The target is Ribonuclease P protein component 2 from Candidatus Woesearchaeota archaeon, and the binder is a 77-residue minibinder.

Target sequence: MKPILPSLREKNRYIVYALKSDKKLKFDDIKMAIEKAHLDFLGELGSASSGIRVMDHFSQNKGIVKVNSKFLDKSRVALMMMDKVKGSKVEVKNVGVSGTLKKAKAKFFNNGGGV

Starting binder, the first template: GEEPESSPEVDEMVRRFLEVQDLIDDGHYDEAYKLEPELLEMLQEMAEKGVISKKAVRRLKRILKRFIREVHEKQKQ

Structure prediction before any mutation:
Amino acid sequence: MKPILPSLREKNRYIVYALKSDKKLKFDDIKMAIEKAHLDFLGELGSASSGIRVMDHFSQNKGIVKVNSKFLDKSRVALMMMDKVKGSKVEVKNVGVSGTLKKAKAKFFNNGGGV
Amino acid sequence: GEEPESSPEVDEMVRRFLEVQDLIDDGHYDEAYKLEPELLEMLQEMAEKGVISKKAVRRLKRILKRFIREVHEKQKQ
């Protein structure tokens, strides 16, 4: 496969976030709240341009968001602005950022290399 | 730019918020603490100009309070 020139290649980043709540929350509700937080902060066009994707990997109250690198900083702030999931109070903290999903999982989750 | 990436004021606000987080993570607590009142003033000015909504201001101010709480917690460790 011939590599695409860097200036033409979609460049993505993976944000690891931690969610603090005194209640157990369903992942689908967390995903919807993250999507809403991006929509609220960036608008419909900005959210679509960000290429945001809430990844399915969620453990240890941490998850991963994939986003276009141009929107990395805005997405990190949008996550921190999130204050509720299905009416329950939450706080979201940025844990780290990686260039690949594999590195995000390896560096910020305790399951080290096991599947 | 011409992309829906936001105004220059929003870009600068985002940069400053993340700067505070980085300072806290790197252990530069005094510097992080000094930026809090500057960011509060910036948010009020942005709201007055209509650059961000009252709802956004409220949420961003809550983030600043969390930063200060995090500084206190880390200084006690």

Every structure and every outcome below was computed; none was measured in an assay.

## Mutant 1: S6Q, R66N, E70W

Ser6, in the loop before helix 1, only grazed target Lys74. Arg66, on helix 3, packed against target Glu91, and its side chain hydrogen-bonded to the backbone of target Val92. Glu70, one turn further along, had no steady partner.

The mutant was predicted to destabilize the complex, so the template was kept. Gln6 still only grazed Lys74, and Asn66 was left with a faint touch on Glu91. Trp70 gained packing on target Lys93, and binder Gln21 picked up contacts with target Asn94. A likely reason is that the shorter Asn66 gave up Arg66's packing, which the gains did not repay.

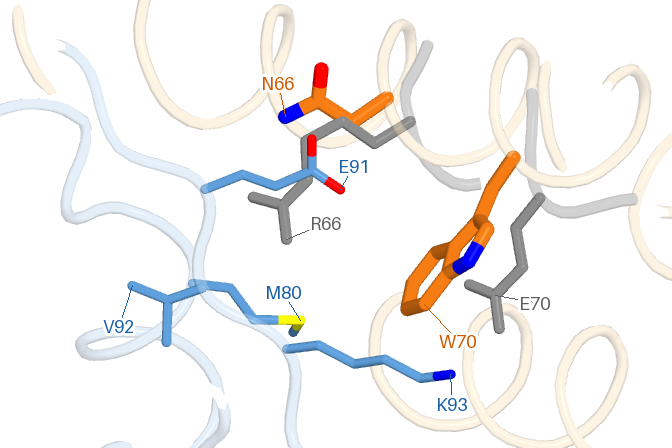
Close-up of R66N and E70W, with the old side chains in gray, the new ones in orange and target residues Met80, Glu91, Val92 and Lys93 in blue. Here and below, any dashes link polar atoms that lie close in one sampled model; the text goes by what most predictions agree on, which may be fewer bonds.

## Mutant 2: P4T, V14R, R66H

Pro4, in the loop, lightly touched target Gly46, Ser49 and Phe71. Val14, on helix 1, packed against target Phe41, Asp73, Lys74 and Val77. Arg66 held Glu91 and the Val92 backbone as before.

This mutant was predicted to strongly destabilize the complex, and the template stayed. The model found no arrangement it could trust, so there are no new contacts to read. V14R may have mattered most: it put a positive charge where a small nonpolar side chain had sat, close to the positive Lys74. The trial does not isolate it.

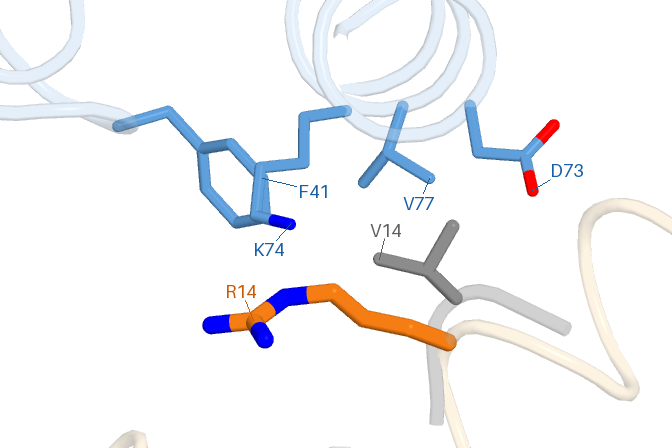
Close-up of V14R, with target residues Phe41, Asp73, Lys74 and Val77.

## Mutant 3: Q44D, A56Q, R59K

Gln44, on helix 2, touched nothing on the target. Ala56, on helix 3, just reached target Met81. Arg59 made salt bridges with target Asp40 and Asp83 and packed on Met81.

The mutant was predicted to stabilize the complex, and it became the new template. Asp44 still had no target contact. Gln56 now packed on Met81, while Lys59 kept its Met81 packing without the two salt bridges. The longer side chain at 56 may have helped by covering more of Met81, but the three mutations came together and cannot be ranked.

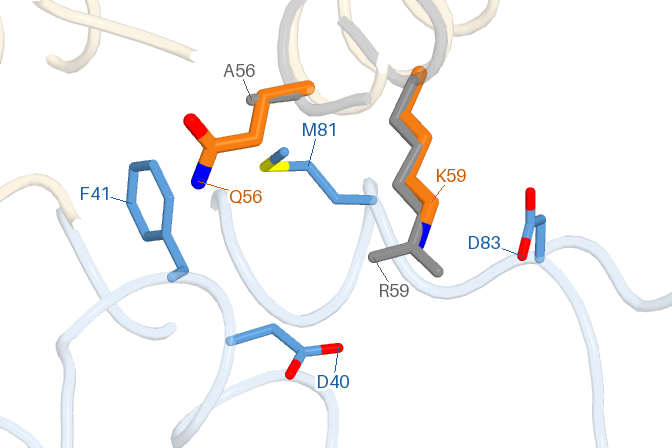
Close-up of R59K and A56Q, with target residues Asp40, Phe41, Met81 and Asp83.

## Mutant 4: E3D, Q21D, L60K

Glu3, in the loop, had no steady contact. Gln21, on helix 1, brushed target Met80. Leu60, on helix 3, packed on Met81.

The mutant was predicted to strongly destabilize the complex, and the template did not change. Asp3 remained free of the target. Asp21 packed on Met80 and formed a salt bridge with Lys93, and Lys60 reached both Phe41 and Met81. Binder Gln56 lost its packing on Met81, and Ile63 lost its packing on Met80. More contacts at the mutated positions did not mean a better complex; perhaps a charged Lys60 sat poorly among nonpolar neighbors.

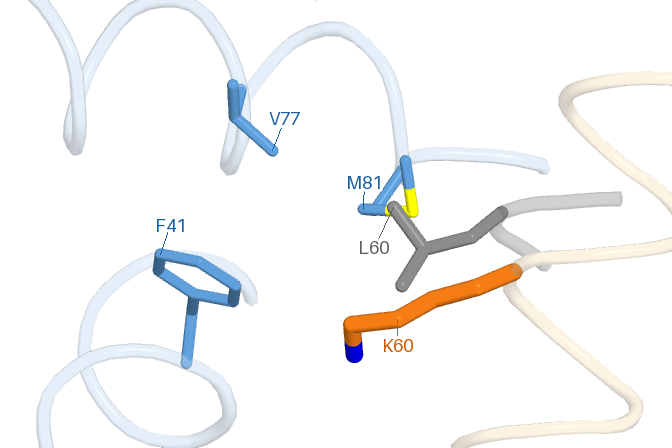
Close-up of L60K, with target residues Phe41, Val77 and Met81.

## Mutant 5: P4I, L18E, D22W

Pro4 now lightly touched target Phe41 and Leu42. Leu18, on helix 1, packed against target Asp73, Arg76 and Val77. Asp22, one turn on, barely met Arg76.

The prediction was again a strongly destabilized complex, and the template was retained. No reliable pose came out, so the contacts of the new residues are unknown. L18E is a plausible contributor, since it replaced a nonpolar side chain with a charged one, partly against Val77.

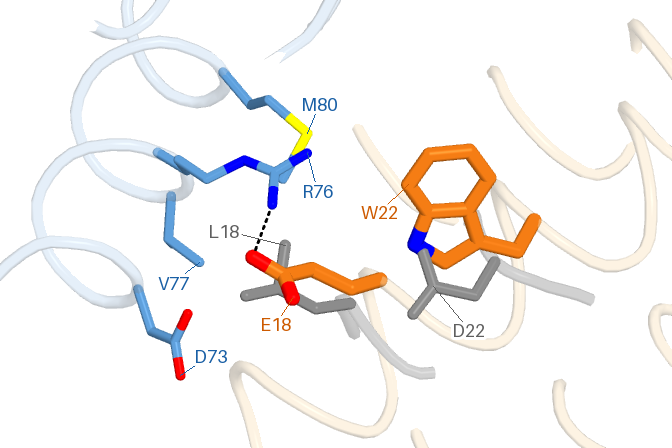
Close-up of L18E and D22W, with target residues Asp73, Arg76, Val77 and Met80.

## Mutant 6: M13V, K59M, R69K

Met13, on helix 1, packed on Phe41. Lys59 packed on Met81. Arg69, near the end of helix 3, formed a salt bridge with Glu91.

The mutant was predicted to destabilize the complex, and it was not carried forward. Val13 and Lys69 had no steady target contact, though Met59 packed on both Asp40 and Met81. Elsewhere, binder Lys55 gained a salt bridge with Asp40, and Gln56 exchanged its Met81 packing for a side-chain hydrogen bond to the Phe41 backbone. The contacts lost at 13 and 69 probably outweighed these gains.

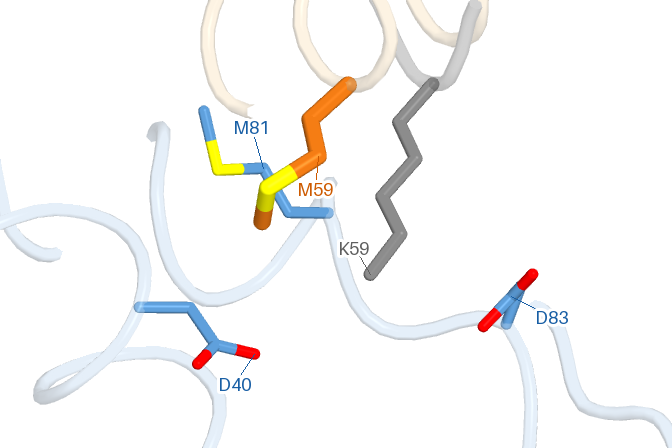
Close-up of K59M, with target residues Asp40, Met81 and Asp83.

## Mutant 7: L18N, Q56V, R69Y

The template's Leu18 packed on Asp73, Arg76 and Val77, Gln56 packed on Met81, and Arg69 was paired with Glu91.

The complex was predicted to be strongly destabilized, and the template held. Asn18 hydrogen-bonded to the Asp73 backbone and still packed on Asp73 and Arg76, but it lost Val77. Val56 kept Met81; Tyr69 had no steady contact. New contacts from binder Phe17, Gln21 and Asp22 did not rescue the design. Polar Asn18 was likely a poor substitute for Leu beside nonpolar Val77.

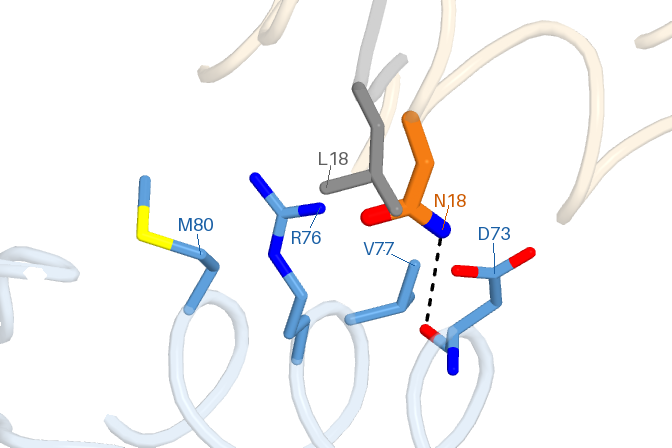
Close-up of L18N, with target residues Asp73, Arg76, Val77 and Met80.

## Mutant 8: Q56L, L60W, R66H

Gln56 and Leu60 both packed on Met81. Arg66 packed on Glu91, formed a salt bridge with it and hydrogen-bonded to the Val92 backbone.

The mutant was predicted to destabilize the complex, leaving the template in place. Leu56 kept Met81, Trp60 spread over Phe41, Val77 and Met81, and His66 kept only the packing on Glu91. Binder Arg62 gained contacts with Met81 and Asp83, while Met13 lost Phe41. The bulk of Trp60 may have disturbed neighboring packing, though the contacts do not settle the matter.

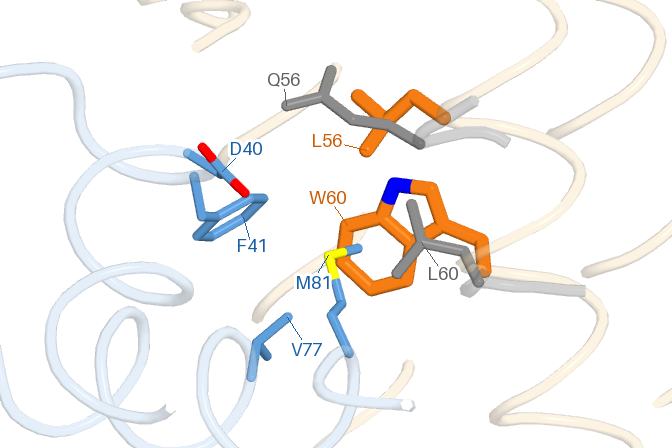
Close-up of L60W and Q56L, with target residues Asp40, Phe41, Val77 and Met81.

## Mutant 9: P4N, V14Y, I63E

Pro4 lightly touched Phe41 and Leu42. Val14 packed on Phe41, Asp73, Lys74 and Val77, and Ile63, on helix 3, packed on Met80 and Met81.

This mutant was predicted to strongly destabilize the complex, so the template was unchanged. The modelled pose was too uncertain to interpret. One likely problem was I63E, which set a negative charge against two nonpolar methionines; the larger Tyr14 may also have contributed.

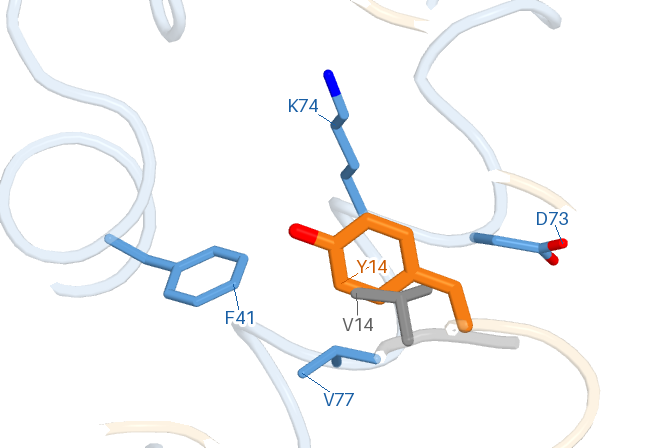
Close-up of V14Y, with target residues Phe41, Asp73, Lys74 and Val77.

## Mutant 10: I63V, K65R, R66I

Ile63 packed on Met80 and Met81. Lys65 had no steady contact. Arg66 held Glu91 by packing and a salt bridge, and its side chain also bonded to the Val92 backbone.

The mutant was predicted to stabilize the complex and became the template. Val63 kept both methionines, Arg65 still touched nothing, and Ile66 kept the packing on Glu91 but not the polar links. Binder Arg62 traded its salt bridge with Asp83 for packing there and a side-chain hydrogen bond to the Val90 backbone. The contact changes alone do not explain the gain, and no single mutation can claim it.

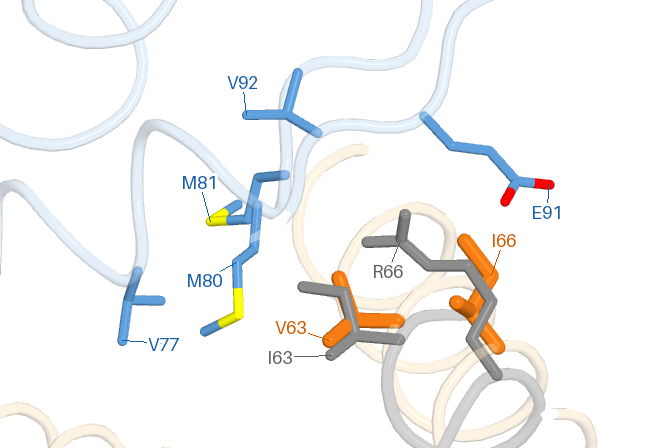
Close-up of I63V and R66I, with target residues Val77, Met80, Met81, Glu91 and Val92.

## Mutant 11: S7E, E19Q, Q21E

Ser7, in the loop, and Glu19, on helix 1, had no steady contacts. Gln21 lightly touched Arg76, Met80, Lys93 and Asn94.

The complex was predicted to be about as stable as before, and the template was kept. Glu7 and Gln19 stayed clear of the target. Glu21 formed a salt bridge with Arg76 and bonded to and packed on Asn94. Binder Asp22, Asp25 and Arg58 gained salt bridges with Arg76, Lys93 and Asp83. Charged groups must give up water to pair, which may be why these additions brought no net gain.

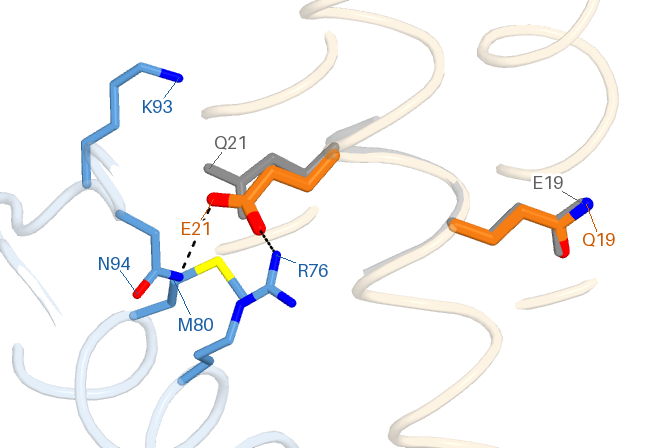
Close-up of Q21E and E19Q, with target residues Arg76, Met80, Lys93 and Asn94.

## Mutant 12: D22S, L23Y, V71A

Asp22 and Leu23, on helix 1, and Val71, on helix 3, all lacked steady target contacts.

The predicted stability was essentially unchanged, and the template remained. Ser22, Tyr23 and Ala71 made no steady contacts either, which fits the flat result.

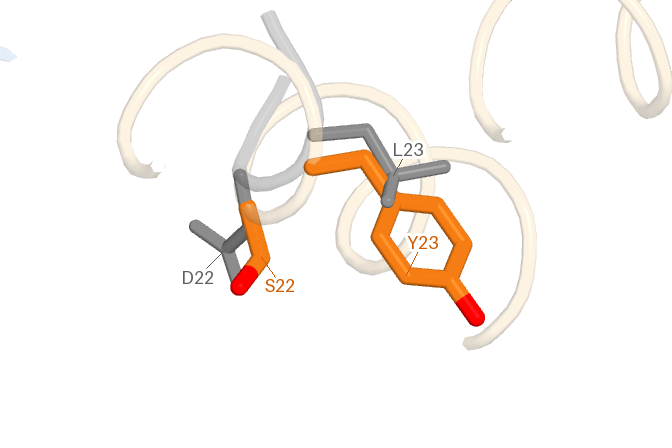
Close-up of D22S and L23Y, with no target residue close enough to be drawn.

## Mutant 13: L18K, R62L, I66R

Leu18 packed on Asp73, Arg76 and Val77. Arg62 packed on Asp83 and bonded to the Val90 backbone. Ile66 packed on Glu91.

The mutant was predicted to strongly destabilize the complex, and the template stood. Lys18 kept only Asp73, and Leu62 lost its contacts. Arg66 packed on Glu91 and bonded through its side chain to the Met80 backbone. The charged Lys18 probably could not replace Leu's nonpolar packing, though the other two changes may share the cost.

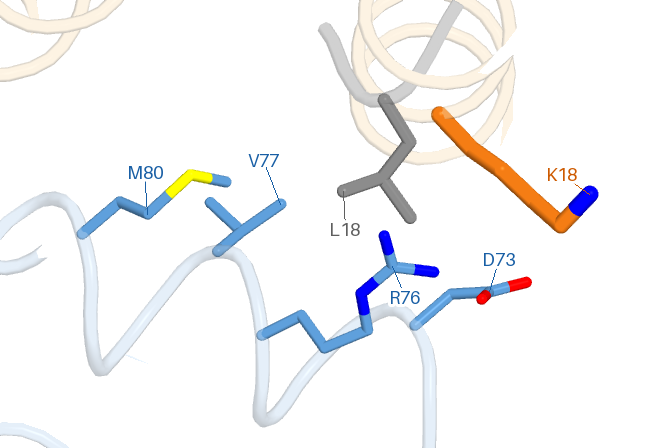
Close-up of L18K, with target residues Asp73, Arg76, Val77 and Met80.

## Mutant 14: S6A, Q21E, R62N

Ser6 grazed Lys74, Gln21 lightly touched its four neighbors, and Arg62 held Asp83 and the Val90 backbone.

Here too the complex was predicted to be about equally stable, and the template was retained. Ala6 lost the slight touch on Lys74, and Asn62 only brushed Asp83. Glu21 again paired with Arg76 and contacted Asn94, while binder Asp22 and Asp25 gained salt bridges with Arg76 and Lys93. These gains may have offset the shorter reach of Asn62.

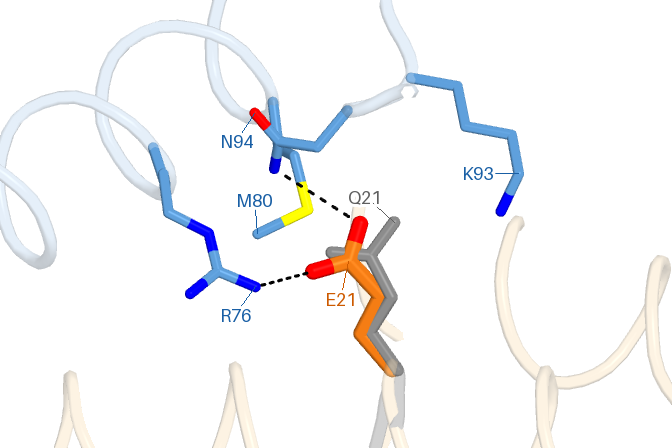
Close-up of Q21E, with target residues Arg76, Met80, Lys93 and Asn94.

## Mutant 15: Q21V, Q56V, K59R

Gln21 made its light contacts. The Gln56 side chain bonded to the Asp40 backbone and packed on Met81. Lys59 packed on Met81 and formed a salt bridge with Asp83.

The mutant was predicted to destabilize the complex, and the template persisted. Val21 only grazed Met80, and Val56 barely met Met81. Arg59 kept both of Lys59's contacts. Binder Asp22 gained a salt bridge with Arg76, but Glu70 came near the like-charged Glu91. Nonpolar Val56 could not make Gln56's side-chain hydrogen bond, a likely part of the loss.

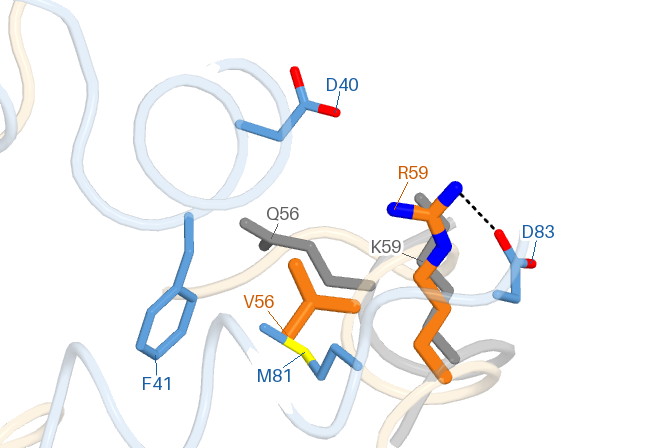
Close-up of K59R and Q56V, with target residues Asp40, Phe41, Met81 and Asp83.

## Mutant 16: Q21P, L60E, E70I

Gln21 sat within helix 1 with its light contacts, Leu60 packed on Met81, and Glu70 formed a salt bridge with Lys93.

This mutant was predicted to strongly destabilize the complex, and the template carried on. The model settled on no dependable pose. Proline tends to disrupt a helix, so Q21P is one probable cause; the charge at 60 and the lost charge at 70 remain possible others.

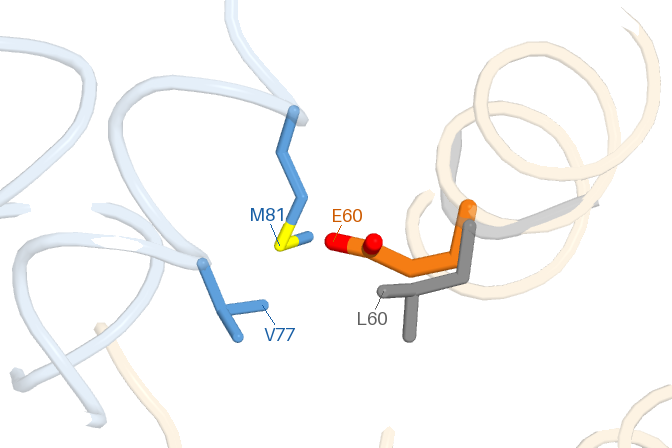
Close-up of L60E, with the mutant laid onto the template's pose and target residues Val77 and Met81 shown.

## Mutant 17: L18Q, K55L, R62N

Leu18 packed on Asp73, Arg76 and Val77. Lys55, on helix 3, had no steady contact, and Arg62 held Asp83 and the Val90 backbone.

The complex was predicted to be strongly destabilized, and the template was not replaced. The binder took up a different pose, in which the Gln18 side chain bonded to the Asn94 backbone while Leu55 and Asn62 had no steady contacts. Losing Leu18's nonpolar packing may have helped unseat the original pose.

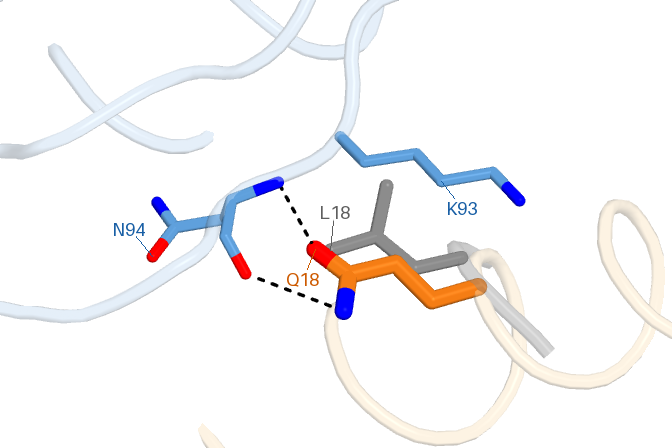
Close-up of L18Q, with the old binder laid onto the new pose and target residues Lys93 and Asn94 shown.

## Mutant 18: D11Q, Q21M, I66H

Asp11, on helix 1, formed a salt bridge with Lys74. Gln21 made its light contacts, and Ile66 packed on Glu91.

The mutant was predicted to strongly destabilize the complex, so the template was kept. Gln11 barely touched Lys74, Met21 packed on Met80, and His66 only brushed Glu91. Binder Phe67 lost Met80, and Arg62 swapped its earlier contacts for a salt bridge with Asp83. Neutral Gln11 cannot form Asp11's salt bridge, which probably contributed.

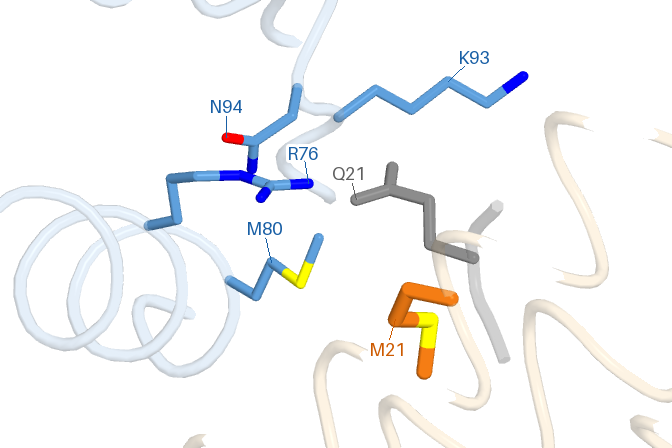
Close-up of Q21M, with target residues Arg76, Met80, Lys93 and Asn94.

## The best design and what the target wants

The best design overall was mutant 10, which also carries the mutations of mutant 3. Its complex was predicted to be far more stable than that of the starting binder.

Final binder: GEEPESSPEVDEMVRRFLEVQDLIDDGHYDEAYKLEPELLEMLDEMAEKGVISKKQVRKLKRVLRIFIREVHEKQKQ

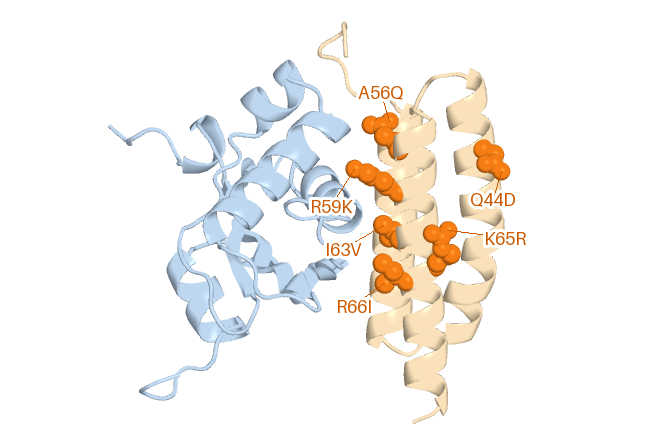
The whole final complex, with the target in pale blue, the binder in pale orange and the side chains that differ from the start as orange spheres.

The predictions favor a nonpolar core on two binder helices. On helix 1, Met13, Val14 and Leu18 cover target Phe41 and Val77. Leu18 is the most consistent lesson: Glu, Asn, Lys and Gln each appeared in a strongly destabilized mutant, though always with other changes. Val14 fared no better as Arg or Tyr. On helix 3, Leu60 and Val63 meet Met80 and Met81. A charge at either position, or a bulky Trp at 60, appeared only in mutants predicted to be worse.

Around that core, the predictions favor matched polar groups: Asp11 with Lys74, Lys59 with Asp83, Arg69 with Glu91 and Glu70 with Lys93. Gln56 suits the edge, where it can pack on Met81 and bond to the Asp40 backbone; Val and Leu there came only with poorer outcomes. At 66, Ile belonged to an improved combination, while Asn, His and a return to Arg did not.

Position 21 tolerated Glu without gain, and Asn62 was tolerated in one combination but not another. Above all, avoid putting charge into the nonpolar core, and do not count contacts as proof of improvement: several mutants gained them and were still predicted to be less stable.